Nanobody edits against an ABC transporter domain

The surface in question lay on an ABC transporter domain-containing protein, where neighbouring helices presented a mixture of charged and hydrophobic side chains. All structures here were computed, and each verdict on binding reflects the quality of a predicted interface, with no experiment behind it.

Target: MTPPELRVENVTLRFGGIRALDDVSFTVGSGSLHALIGPNGAGKSSCFNVISGLYRANTGSVRLGDTVLSGLPPHRLARLGVGRSFQNAALSPGSTVLDNVMLGRHALTKGGFLACGLRLPWTVRAERRHSARVREICDFLGIGGLVDLPVGALPYGAVKRVDLARALAVEPVLLLLDEPAAGMNATETAELAGTIRDVRDELGISILLVEHDMGLVMGIADRVTVLDFGKRIADGTPAEVQSDPDVIRAYLGTEATA

Starting nanobody: QLQLVESGGGLVQAGGSLRLSCTASGRPAYLGWFRQGPGKEREFVASISFSGRNTYYADSVKGRFTISRDNAKNTLYLQMNSLKSEDTAVYYCAKTRGPFGADEAPDPDEYDVWGKGTRVTVSS

Computed backbone of the complex, before any changes:
Amino acid sequence: MTPPELRVENVTLRFGGIRALDDVSFTVGSGSLHALIGPNGAGKSSCFNVISGLYRANTGSVRLGDTVLSGLPPHRLARLGVGRSFQNAALSPGSTVLDNVMLGRHALTKGGFLACGLRLPWTVRAERRHSARVREICDFLGIGGLVDLPVGALPYGAVKRVDLARALAVEPVLLLLDEPAAGMNATETAELAGTIRDVRDELGISILLVEHDMGLVMGIADRVTVLDFGKRIADGTPAEVQSDPDVIRAYLGTEATA
Amino acid sequence: QLQLVESGGGLVQAGGSLRLSCTASGRPAYLGWFRQGPGKEREFVASISFSGRNTYYADSVKGRFTISRDNAKNTLYLQMNSLKSEDTAVYYCAKTRGPFGADEAPDPDEYDVWGKGTRVTVSS
């Protein structure tokens, strides 16, 4: 019932001579909506990719409860209940919403890819069960009426909700969201923010949200970690972070440099 | 913080009908009805998914009871037809954090928010 904590402990990541992350630590509390923010180039995407198993940190560790996630491939994380989305969703625009979201559940299929390709009876029964669950997820996210449409036919805001549905398709205990509101107007952002809060509250899961827009973060996050130049410069409530002089300087410094 | 409030209980003759309602203060995902008869343990009656498309019923009520929901009003319903004396119980609305689209009733231990209950008495 209670989701485990995510612990990022002393994570350092290098790309050649560049430290993308420099001794980064923070905790996503059980059932918390936690935001990771910072200026462009601050290391948010690198941190997200280390947590999600796409990058291997040079030092440090990532834990989900008692389980070490660092060093595990992404498909193993899905089995541990880690759902994720990405800033640039790799959706198949010619395939339906249902088909795209169903890709998130293939790791849960007992029959594997070979059995699914042959359409064996237990695979067909499992697929019907998975399809029913995906439709419920889509209805919860307000895109249930769109499940049979090609993704390429959708307005941009609906495409972002399809990516969220795919991340939820693993039925996670921890949901990782990479700039889910990117490219949305204020109304769409507010609606998505409410949906993300509903996901946390009604599914009882932990959420790590990567964003650089403070407006969204201030409205829904329980806690915020701020990165700058690969280092954690603040960790606190939204109100504490918003008034932190180091945070203000980091965003002003990026504006002045650009 | 989510609250569930049942209503619609009362006295009804065997063979009769009664409709229970449960109003939620929030936007619950997976809801169910339970009941506790005199001197008995609380037992599952029915559950419904967020969309209303997936329903599950205890064998003792199949064909007689219908669960439904109105998400615009955050309200869960139980239509009880062909009532029997063994249907006499306090009926509870409950919410779980279980998965969307469950093909089976969630384990009773998975329900974490409960209403106060509404009494249904079926007279013979």

Numbering runs sequentially along each chain, without an antibody scheme. Below, residues numbered 129 or higher belong to the target, and the rest to the binder. Each mutant was built from and compared with the reference, meaning the best design so far.

The first mutant was F100→P + D109→N. The starting nanobody had no reliable placement on the target, so neither old residue had assignable contacts. The pair was expected to hurt. The mutant could not be placed either, leaving no structural explanation.

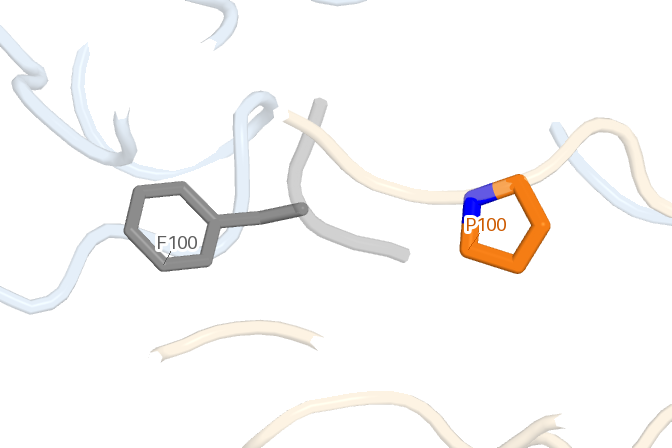
F100→P, with the old binder laid onto the new pose and no target residue near enough to draw; close-ups show old side chains gray, new ones orange and target residues blue. These views use one predicted model apiece and draw its polar contacts as dashes; the text counts only contacts that most of the models share.

Next came K95→R, at a lysine likewise without a known partner. This was expected to help greatly, and it became the reference. The binder now settled onto the target, with R95 forming a salt bridge to E202. Arginine's longer reach and broad guanidinium group probably held that carboxylate more securely than lysine could.

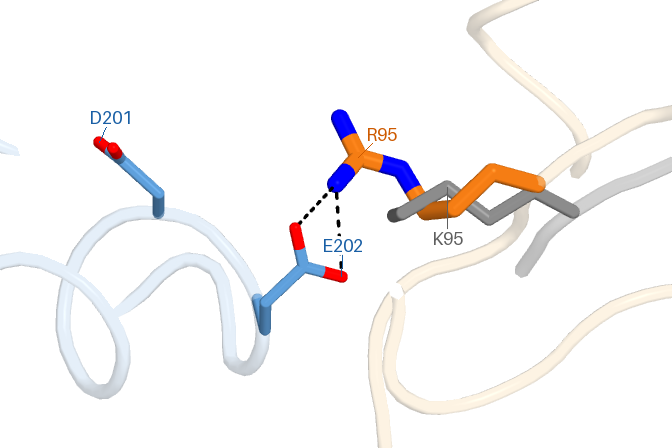
K95→R beside target D201 and E202.

In A29→V + F100→W, the alanine had rested on E202 and bonded to it through its backbone. The phenylalanine had lain against E136, I137, F140 and L203, with a backbone hydrogen bond to R133. The edits were expected to help and were kept. V29 reached F140 as well as E202, W100 added packing against R133, and R27 settled on F140. Larger side chains plausibly covered the hydrophobic patch better, though neither edit was tested alone.

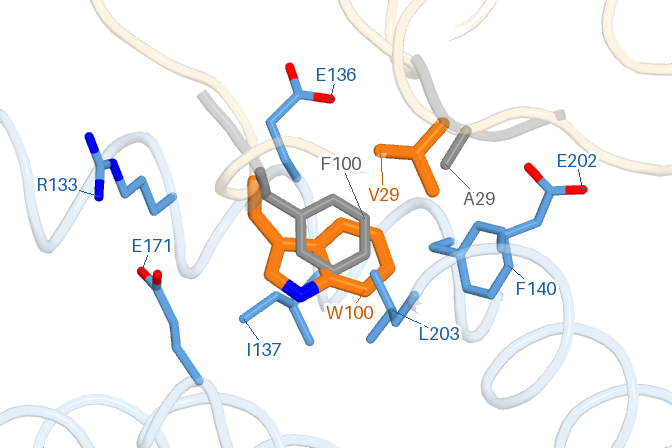
A29→V + F100→W among target R133, E136, I137, F140, E202 and L203.

Y30→I + N54→T + P99→S + A102→Q changed peripheral residues. Y30 had no lasting contact, while N54 grazed E136, P99 grazed R133 and E171, and A102 grazed R133. The set was expected to help and was carried forward. The new residues hardly engaged the target, but G98 gained a backbone-to-backbone hydrogen bond with E202, and R95 packed against that glutamate. R53 lost its salt bridge to E136, and R97 left L203 and G204. Removing the proline may have let the loop fit better.

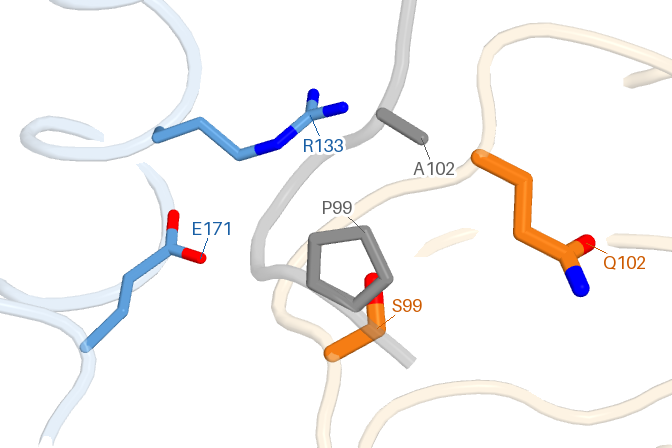
P99→S + A102→Q near target R133 and E171.

In P28→L + L31→M + T96→A + D109→E, only P28 had reached the target, brushing E202. This mutant was expected to help and took over as the reference. L28 packed against E202 and A96 skimmed it, while M31 and E109 made no stable contact. R27 gained a hydrogen bond to T195, and Q102 one to the A132 backbone. A closer fit around E202 may have contributed.

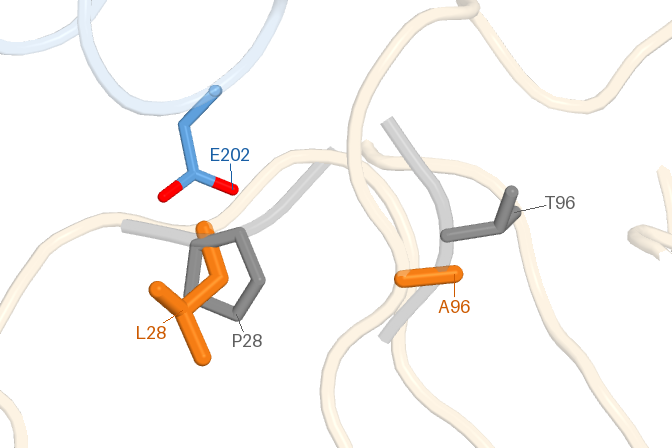
P28→L + T96→A around target E202.

V29→G + R95→K + Q102→A + P108→E followed. V29 had contacted F140 and E202, R95 had paired with E202, and Q102 had hydrogen-bonded to A132 and R133; P108 had no regular partner. The combination was expected to hurt badly. No credible pose remained, perhaps because several supports were trimmed together.

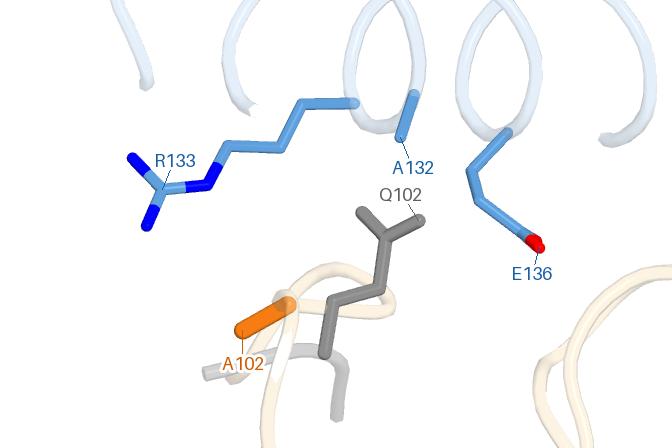
Q102→A beside target A132, R133 and E136.

R27→H + S49→N + F50→H + G98→N involved all three binding loops. R27 had engaged F140 and T195 and formed a salt bridge with D198. S49 and F50 had bonded to E136, F50 had also covered D139 and F140, and G98 had held the E202 backbone. These edits were expected to hurt severely, and the binder lost its defined position. Shorter, mostly neutral histidine probably replaced R27 poorly, but the blame could not be divided.

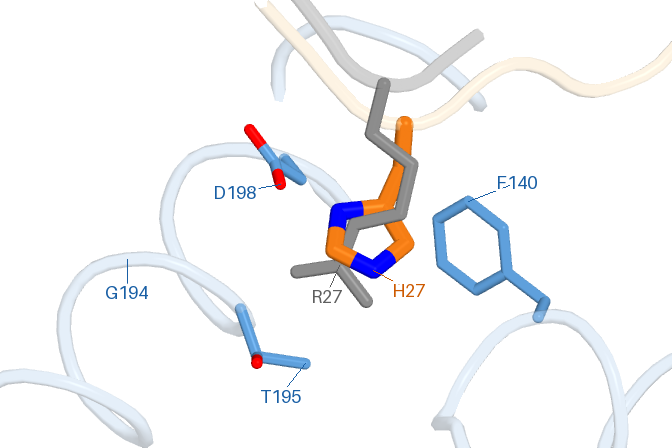
R27→H near target F140, T195 and D198.

Before L28→P + M31→L + G98→N + S99→Y, L28 had leaned on E202, G98 had bonded to its backbone, S99 had skimmed E202 and L203, and M31 had no stable contact. The mutant was expected to hurt considerably. Y99 gained packing against E171, P172, L203 and I205, plus a bond to the P172 backbone. However, the backbone bond at 98 vanished, and positions 28 and 29 loosened from E202. The new contacts apparently could not compensate.

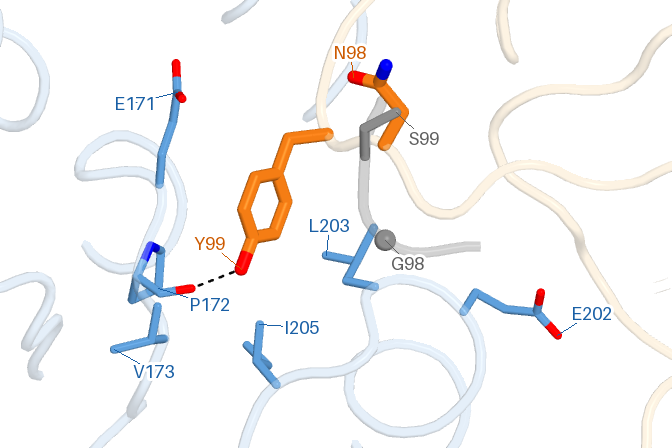
G98→N + S99→Y among target E171, P172, E202, L203 and I205.

S49→V + R53→H + R95→H + Q102→E replaced a hydrogen bond donor to E136, salt bridge partners of D139 and E202, and the glutamine bonded to A132 and R133. It was expected to hurt greatly, with no dependable pose. Removing positive charge and adding negative charge likely suited this acidic surface poorly.

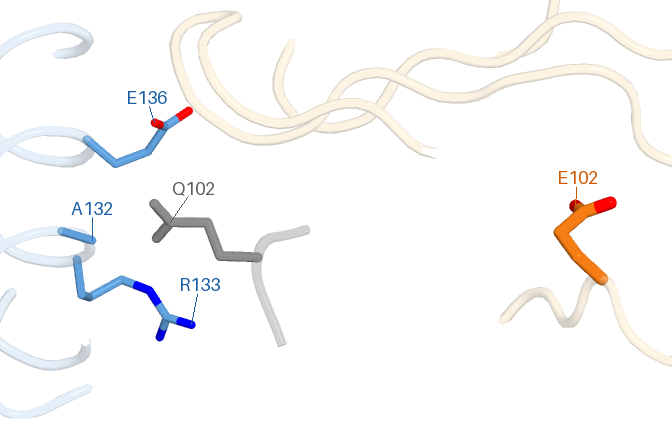
Q102→E, laid onto the reference pose, beside target A132, R133 and E136.

In L28→T + R97→K + W100→F + Q102→A, the old residues had respectively engaged E202, the D201 backbone, the hydrophobic patch, and the A132–R133 stretch. The set was expected to hurt. T28 only brushed the target, K97 moved to L203 and G204, F100 kept the patch without packing against R133, and A102 retained some packing but no hydrogen bonds. These losses seemingly outweighed new contacts from G101 and D103.

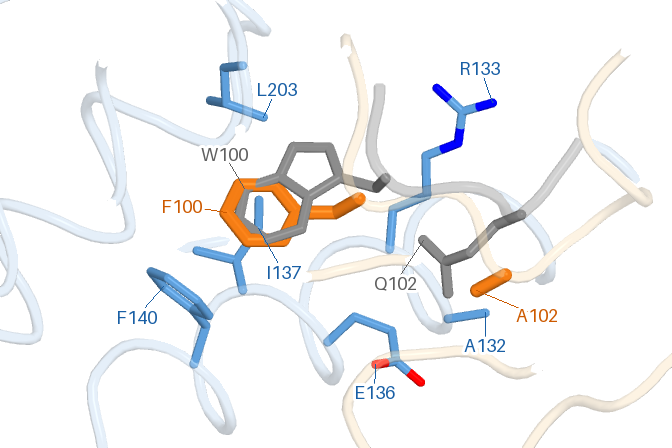
W100→F + Q102→A with target A132, R133, E136, I137, F140 and L203.

R27→D reversed the charge of the residue contacting F140, T195 and D198. This edit alone was expected to hurt severely, leaving no trustworthy placement. Aspartate was probably too short to span those partners and was likely repelled by D198.

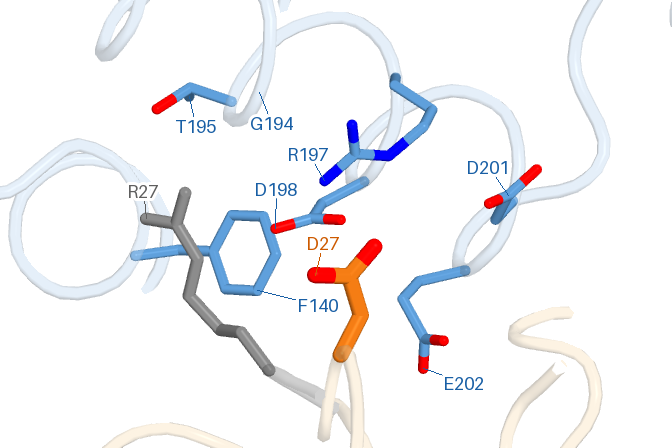
R27→D, laid onto the reference pose, near target F140, T195, D198 and E202.

S49→F + R95→K + S99→K + Q102→A altered the residues bonded to E136, E202, A132 and R133, along with the lightly engaged S99. The mutant was expected to hurt a great deal. K95 kept the E202 salt bridge but not the packing, F49 lay against E136 without a hydrogen bond, K99 found no partner, and A102 merely grazed R133. Lost hydrogen bonds, including that from R97 to D201, offered a plausible cause.

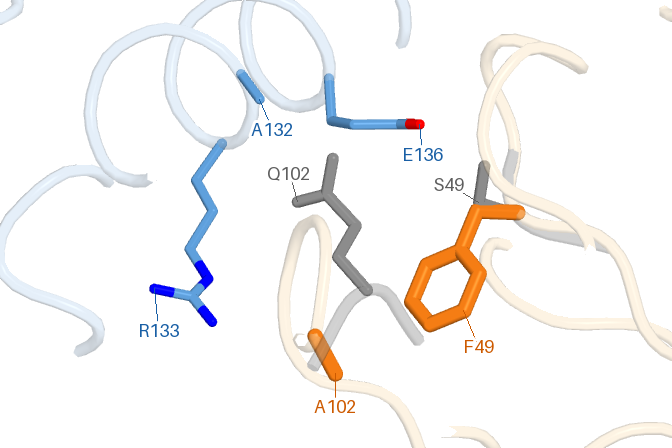
S49→F + Q102→A beside target A132, R133 and E136.

With W100→F + Q102→S, both original residues had pressed against R133 and E136. The pair was expected to hurt. F100 stayed on the hydrophobic patch, but S102 scarcely reached R133, and D103 lost its salt bridge there. The smaller side chains seemed to hold R133 less well, despite a new backbone bond from G101.

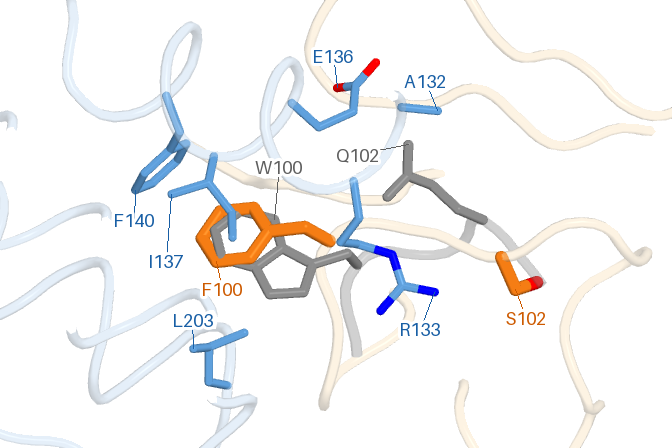
W100→F + Q102→S with target A132, R133, E136, I137, F140 and L203.

S49→L + W100→F changed the serine bonded to E136 and the tryptophan spanning R133 and the patch. It was expected to hurt markedly. L49 made no lasting contact, F100 no longer packed against R133, and Q102 lost its bonds to A132 and R133. Since the other F100 mutants suffered less, losing the serine hydroxyl may have added to the damage.

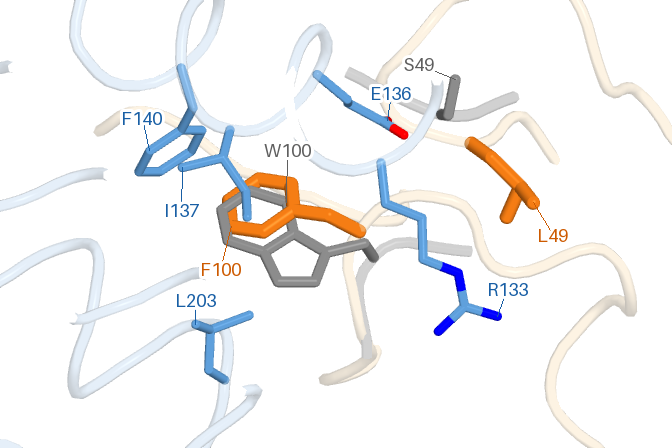
S49→L + W100→F near target R133, E136, I137, F140 and L203.

R27→W + R53→W + R95→K + A96→N replaced the arginines paired with D198, D139 and E202, plus an alanine skimming E202. This was expected to hurt heavily. The binder could not be reliably positioned, plausibly because tryptophan's bulk could not substitute for charge pairing.

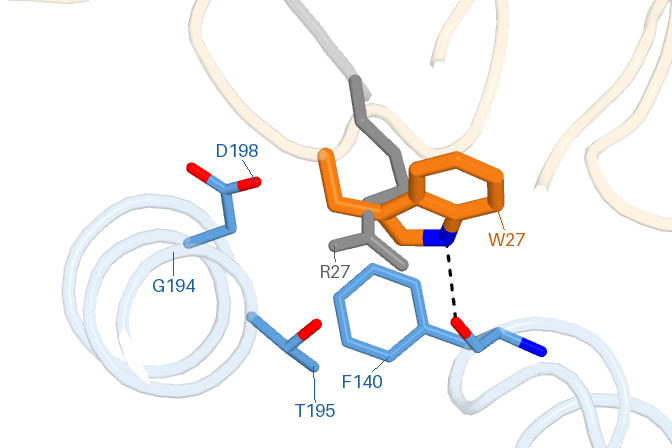
R27→W near target F140, T195 and D198.

In S49→D + R97→S, the serine had bonded to E136 and the arginine to the D201 backbone. The edits were expected to hurt sharply, and no convincing pose emerged. An aspartate facing E136 would likely be repelled, while serine at 97 probably lacked the reach for D201.

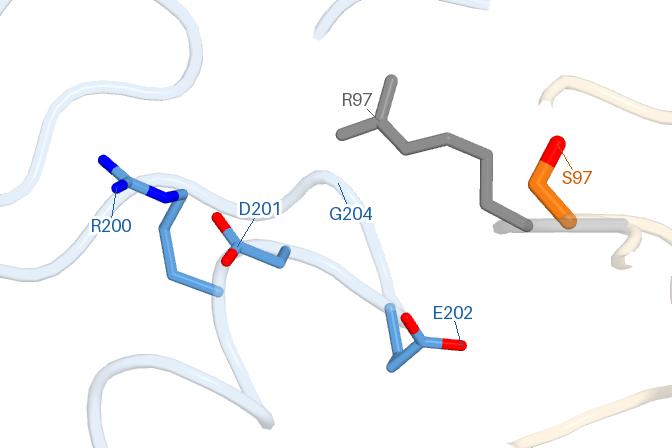
R97→S, laid onto the reference pose, beside target R200, D201, E202 and G204.

The best design overall was the fifth mutant, whose confidently predicted interface ranked far above the start. It carried P28→L + A29→V + Y30→I + L31→M + N54→T + K95→R + T96→A + P99→S + F100→W + A102→Q + D109→E.

Final nanobody: QLQLVESGGGLVQAGGSLRLSCTASGRLVIMGWFRQGPGKEREFVASISFSGRTTYYADSVKGRFTISRDNAKNTLYLQMNSLKSEDTAVYYCARARGSWGQDEAPDPEEYDVWGKGTRVTVSS

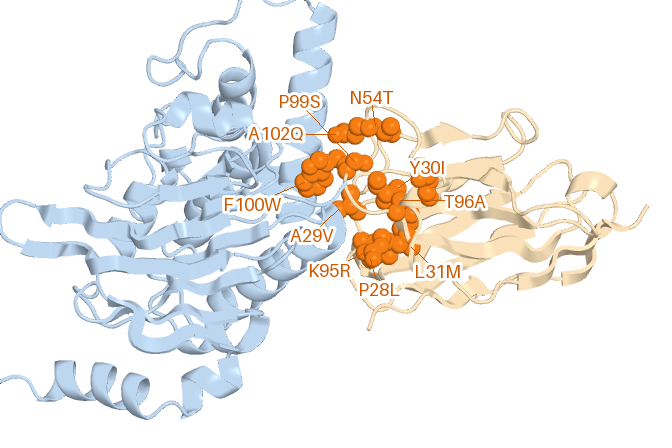
The final complex, with the target pale blue, the binder pale orange and side chains differing from the start as orange spheres.

The predictions favored a binder that met the target's acidic residues with arginines: R27 at D198, R95 at E202 and R53 at D139, with single edits supporting the first two. They also favored tryptophan at 100 across R133, I137, F140 and L203, and aliphatic side chains at 28 and 29 against E202. The preferred hydrogen bonds ran from a small serine at 49 to E136, glutamine at 102 to A132 and R133, arginine at 97 to the D201 backbone, and glycine at 98 to the E202 backbone, although these preferences came from combined edits. The models disfavored acidic residues facing the target's carboxylates, bulk at 49, smaller side chains at 100 and 102, and extra packing gained at the expense of the hold on E202.